Mutating a helical minibinder against a colicin transporter

The site on this colicin transporter from Rhodobacterales posed a problem of mixed chemistry: its helices presented leucine, isoleucine and valine side chains among charges of both signs. A two-helix binder of 63 residues had to cover the former while accommodating the latter. All structures and binding effects described here were computed, not measured.

Target sequence: MQDIAALEGRITAALERISKGVDRLAATPRPMPPVPSPPTSAPAAPAGDAALRAQLEEERALVTQLQARLRSLKDREPKGDLTEKIEKLTQQLDVQGLELQRMRRTNSTLRDQLASLRQAQMSGVIDPQLINKSLVAELDALRALRLTEVAEMDEILAALEPHLTPTPN

Starting binder: SPSSSESVEELRRERRRRRKEMLELALKASEIVAEALERGDDSPELERLARRVLERVNRFLAQ

Each design was made from, and compared with, the best one so far, called the parent. Mutated residues are always the binder's, and the partners they touch are the target's.

Design 1 was S3F/R18S/K20R/E35D. Ser3 had grazed Asn132, Arg18 had rested on Leu142 and Arg146, Lys20 had brushed the target's N-terminus, and Glu35 had hardly reached Arg17. Predicted affinity rose, and this became the parent. Arg20 hydrogen-bonded to the Gln2 backbone and lay against Ile4, while Asp35 formed a salt bridge with Arg17. Phe3 still only grazed Asn132, and Ser18 kept Arg146. The new polar links plausibly helped, though neither was isolated.

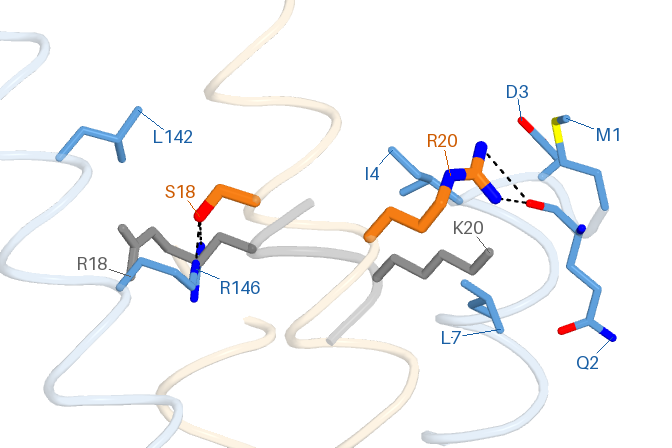
K20R and R18S with target Gln2, Ile4, Leu142 and Arg146, showing old side chains in gray, new ones in orange and target residues in blue. Dashes in these pictures mark polar contacts in a single prediction; the discussion ignores those that don't recur across predictions.

Design 2, R19I/V33E, replaced an arginine paired with Glu8 and a valine seated on Ile18 and Leu160. It was predicted to be severely damaging. No reliable binding mode emerged. A carboxylate between hydrocarbon side chains is costly, and losing the salt bridge may have added to that.

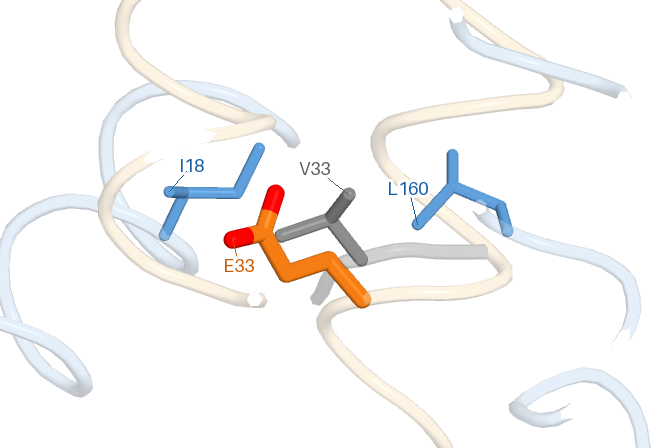
V33E, overlaid on the parent's pose, with target Ile18 and Leu160.

Design 3 combined R19S/E38D/L46F/V57I. Arg19 and Glu38 had bridged to Glu8 and Arg17, Leu46 had touched His163, and Val57 had touched Leu15. It scored far below the parent. Three replacements kept their partners, but Ser19 merely brushed Arg146, making the missing Glu8 bridge the likeliest cost.

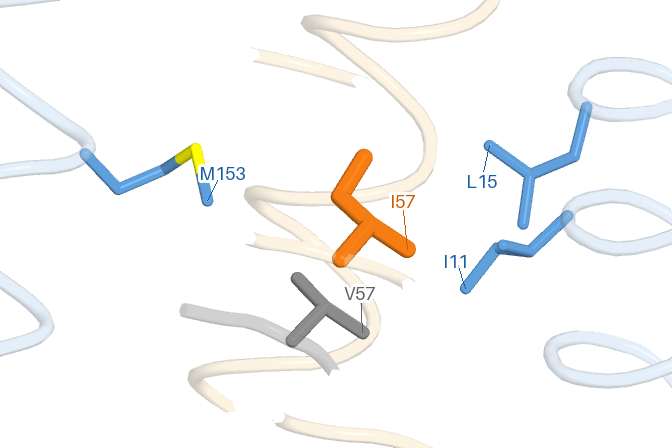
V57I with target Ile11, Leu15 and Met153.

In design 4, V8D/E38D, the valine had lain on Leu135 and the glutamate had paired with Arg17. The change was predicted to be neutral, and the parent was retained. Asp8 made no lasting contact, while Asp38 preserved the bridge, suggesting that either acid could serve there.

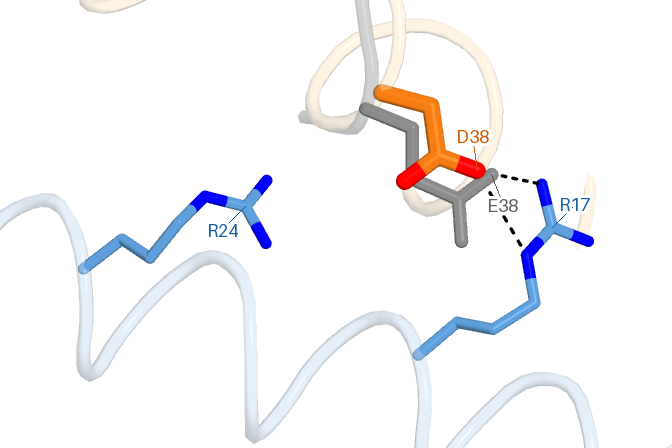
E38D with target Arg17 and Arg24.

Design 5 was F3Q/I32Y/R39F/E47M. Phe3 had skimmed Asn132, Ile32 had covered Leu160 and Leu164, Arg39 had hydrogen-bonded to the His163 backbone, and Glu47 had touched target Leu25. Predicted affinity fell sharply. Gln3 bonded to Asn132 and Met47 added Val22, but Tyr32 lost Leu160 and Phe39 disengaged. Binder Asp41 and Arg52 also lost polar links, so the hold on the target's C-terminal helix probably loosened.

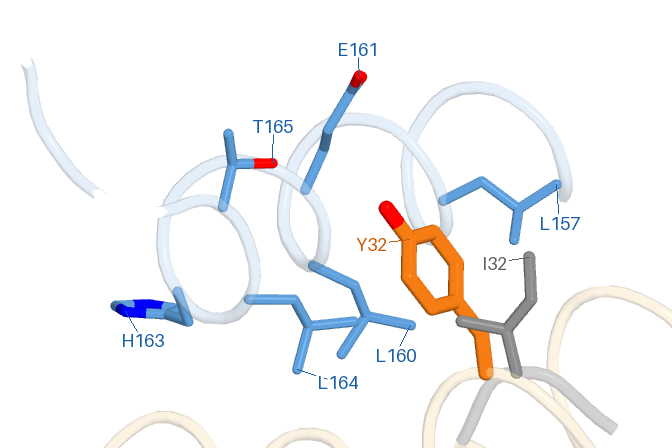
I32Y with target Leu157, Leu160 and Leu164.

Design 6, E38D/R39A/L46A/R56G, altered Glu38's bridge to Arg17, the contacts of Arg39 and Leu46 with His163, and Arg56's bridge to Glu152. It was predicted to bind much more weakly. Asp38 held on, but both alanines lost touch, Gly56 scarcely reached the target, and the binder shifted. Removing several supports while putting glycine in a helix was probably too much.

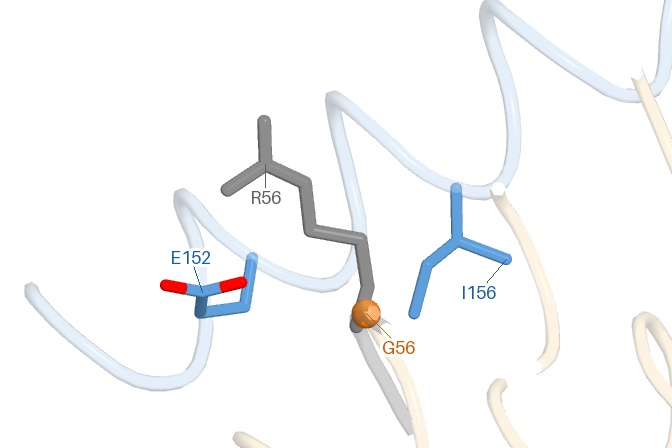
R56G with target Glu152 and Ile156, the parent overlaid on the new pose.

Design 7 carried R39W/Q63K, replacing the donor to the His163 backbone and a terminal glutamine that grazed Glu149. The pair was predicted to be strongly deleterious. Trp39 only brushed Arg76, Lys63 found no partner, and binder Leu25 came off Val150 and Met153. Since Gln63 had contributed little contact, the loss of Arg39 was the likelier cause.

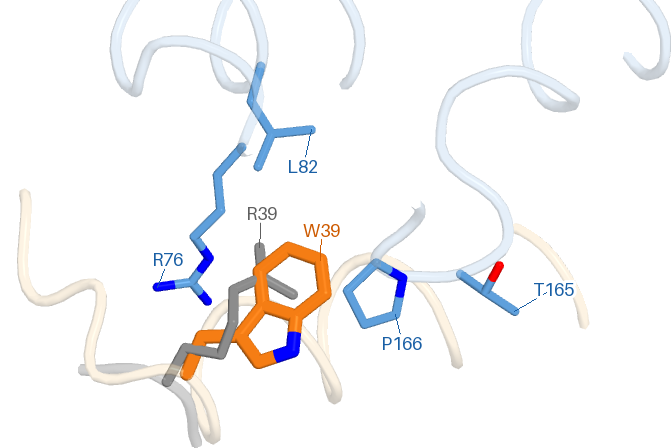
R39W with target Arg76, Thr165 and Pro166, the parent overlaid on the new pose.

Design 8 was F3M/I32K/R56E/F60E. The phenylalanines had lightly touched Asn132 and Glu149, respectively, Ile32 had sat on Leu160 and Leu164, and Arg56 had paired with Glu152. It scored below the parent. Met3 settled on Asn132, and Lys32 traded Leu160 for Leu157. Glu60 gained a bridge to Arg146 but lay near Glu149, while Glu56 faced Glu152, so repulsion probably contributed.

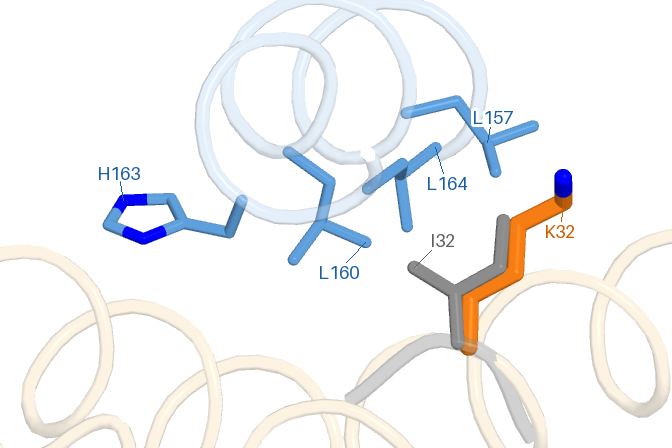
I32K with target Leu157, Leu160 and Leu164.

Design 9, L25V/V33W, changed a leucine lying on Val150 and Met153 and the valine between Ile18 and Leu160. Predicted affinity dropped steeply. The complex could not be modelled with confidence. Tryptophan was probably too bulky for the valine's space, although shortening binder Leu25 may also have mattered.

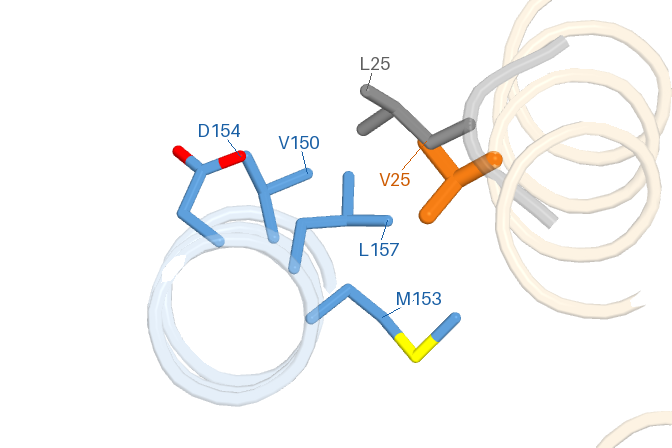
L25V with target Val150, Met153 and Leu157.

In design 10, A34I/E45L, Ala34 had rested on Arg17, and Glu45 had skimmed Ala159 and His163. Binding was predicted to weaken. Leu45 hardly touched His163. Ile34 reached Ala14, Arg17 and Ile18, but binder Asp35 lost its Arg17 bridge and binder Arg20 its backbone bond. The extra bulk may have displaced better interactions.

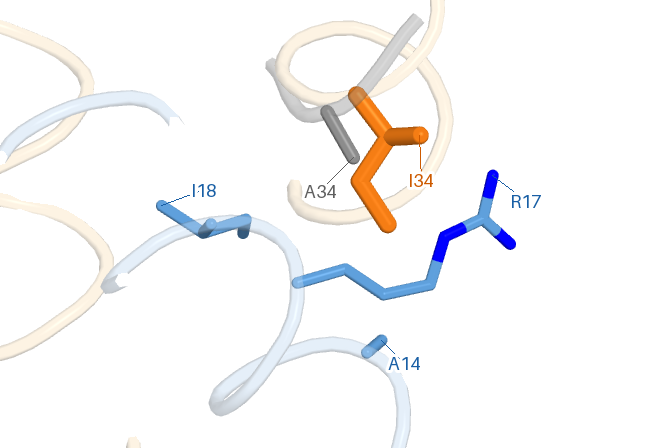
A34I with target Ala14, Arg17 and Ile18.

Design 11 was F3S/R20K/I32L/R39N. Phe3 had grazed Asn132, Arg20 had engaged Gln2 and Ile4, Ile32 had covered Leu160 and Leu164, and Arg39 had bonded to His163. The set was predicted to be deleterious. Ser3 changed little, Lys20 kept only Gln2, Leu32 kept only Leu164, and Asn39 just brushed Thr165. Even similar side chains apparently lacked the necessary shape or reach.

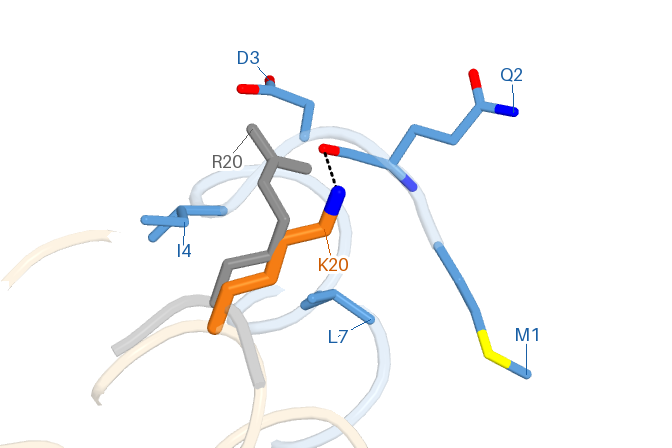
R20K with target Gln2 and Ile4.

Design 12 combined F3W/S30I/R39M/R48L. Phe3 had been near Asn132, Ser30 had skimmed Ile11, Ala14, Leu15 and Ile18, Arg39 had bonded to His163, and Arg48 had no stable partner. It scored well below the parent. Trp3 found Pro128 and Ile131, Ile30 pressed against the serine's neighbours, and Leu48 stayed free. Met39 could not make the backbone bond, and the added packing apparently failed to compensate or introduced crowding.

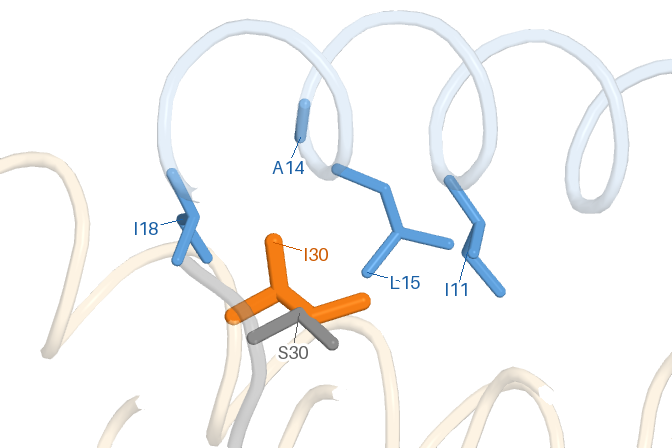
S30I with target Ile11, Ala14, Leu15 and Ile18.

Design 13, E31V/V57M, replaced a glutamate paired with Arg10 and the valine on Leu15. It was predicted to be tolerated, without displacing the parent. Val31 only grazed Ala14, whereas Met57 kept Leu15 and added Met153. Either both changes mattered little or the packing offset the lost bridge.

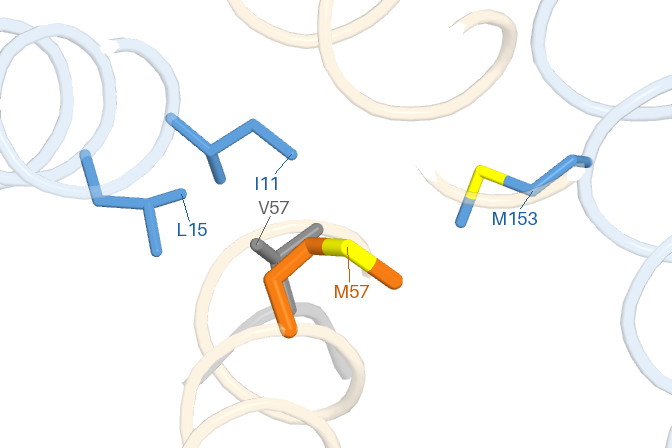
V57M with target Leu15 and Met153.

Design 14 was E21M/I32M. Glu21 had no persistent partner in the parent, while Ile32 had covered Leu160 and Leu164. The design was predicted to bind far more weakly. Met21 gained Val150, but Met32 lost Leu160, and binder Leu46 left His163. Like tyrosine, lysine and leucine, methionine seemed unable to reproduce isoleucine's fit.

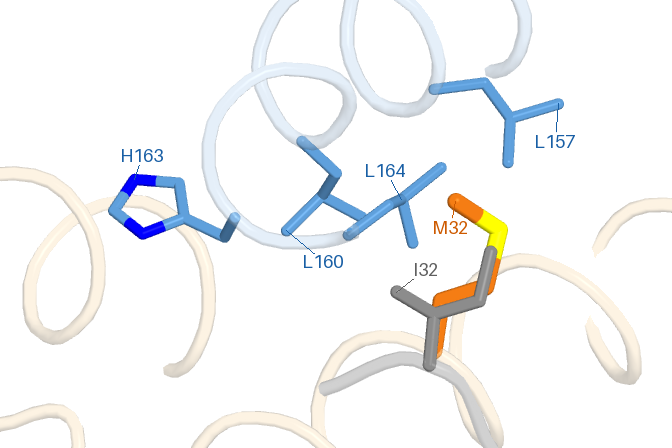
I32M with target Leu160, His163 and Leu164.

Design 15, E38F/R39I, removed the partners of Arg17 and the His163 backbone. It was predicted to be highly damaging. Phe38 hardly touched Arg17, and Ile39 lay on Pro166. Hydrocarbon contact was probably a poor substitute for two polar links.

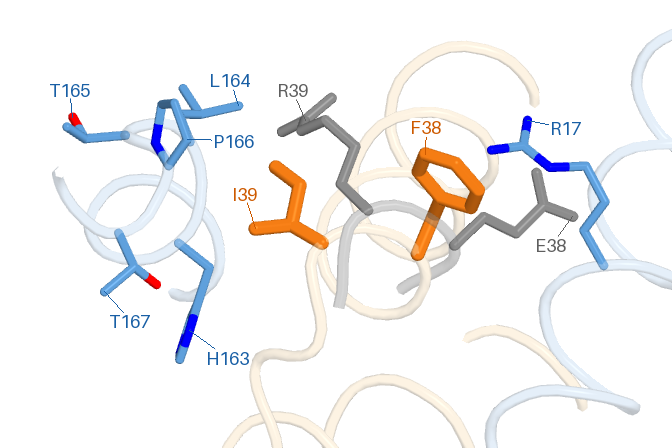
R39I and E38F with target Arg17, His163 and Pro166.

In design 16, R15A/E55V, Arg15 had lain on Leu142 and Glu55 had no regular contact. The pair was predicted to be beneficial and became the parent. Ala15 only skimmed Leu139 and Leu142, and Val55 stayed off the target. Elsewhere, binder Phe3 gained a backbone hydrogen bond with Asn132 and packed against Lys133, and binder Val8 reached Asn132, while a few other contacts lapsed. The binder's N-terminus may have seated better, but the mutated residues' own contacts did not explain the gain.

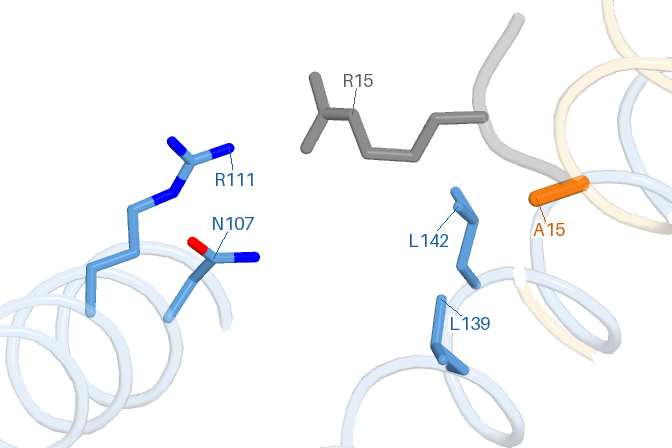
R15A with target Leu139 and Leu142.

Design 17 was L11H/R19F/A26L/L46M. Leu11 had covered Val136 and Leu139, Arg19 had paired with Glu8, Ala26 had brushed Ile11 and Met153, and Leu46 had touched His163. It scored far below the new parent. His11 added a hydrogen bond to Asp140, Leu26 pressed on Met153, and Met46 kept His163. Phe19 moved to Ile4, and the binder's second helix lost several contacts. The missing Glu8 bridge was again a suspect, along with crowding by Leu26.

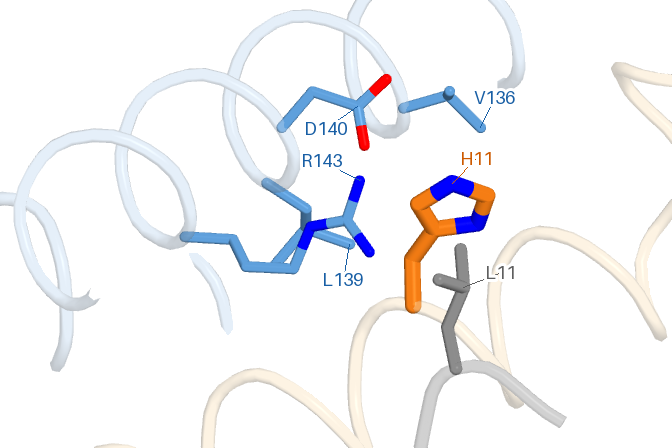
L11H with target Val136, Leu139 and Asp140.

Design 18, V8D/E45S, changed a valine now lying on Asn132 and Leu135 and a glutamate skimming Ala159 and His163. Predicted affinity fell. Ser45 hydrogen-bonded to His163, but Asp8 disengaged and binder Phe3 lost its new contacts. V8D had been tolerated in design 4, so it may have become costly only once the N-terminus was better seated; an effect of E45S could not be excluded.

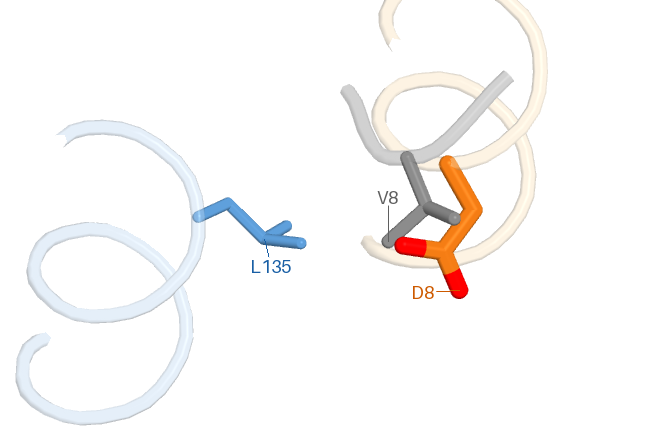
V8D with target Leu135, the parent overlaid on the new pose.

The best overall was design 16, carrying S3F/R15A/R18S/K20R/E35D/E55V. It was predicted to bind much more tightly than the starting binder, with a confidently modelled interface.

Final binder: SPFSSESVEELRREARRSRREMLELALKASEIVADALERGDDSPELERLARRVLVRVNRFLAQ

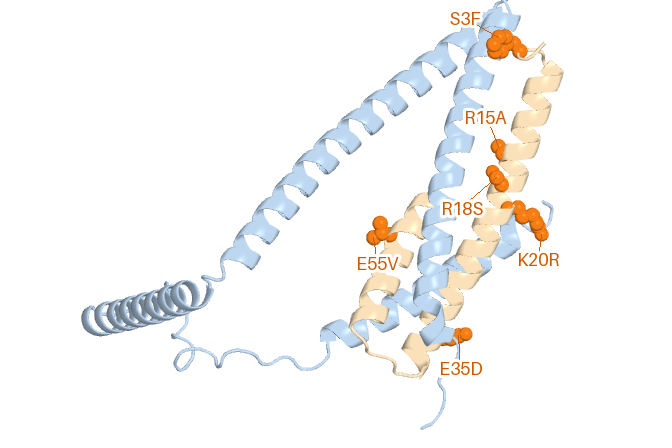
The final complex, with the target pale blue, the binder pale orange and the mutated side chains as orange spheres.

The predictions favored a closely fitted aliphatic core, with binder Val33 between target Ile18 and Leu160, and binder Ile32 on target Leu160 and Leu164. Binder Leu23, Leu25 and Leu54 extended that surface, and position 57 accepted valine or methionine. Around it, they favored binder arginines at 19, 39 and 56, facing target Glu8, the His163 backbone and Glu152. Acids at binder positions 35 and 38 suited target Arg17, and Val8 appeared to support the binder's N-terminus.

Because mutations always came in groups, these assignments remained inferences. The predictions argued against charge or bulk at binder position 33, any tested replacement of Ile32, Arg19 or Arg39, acids facing the target's Glu149 and Glu152, and extra hydrophobic contact gained at the expense of a polar anchor.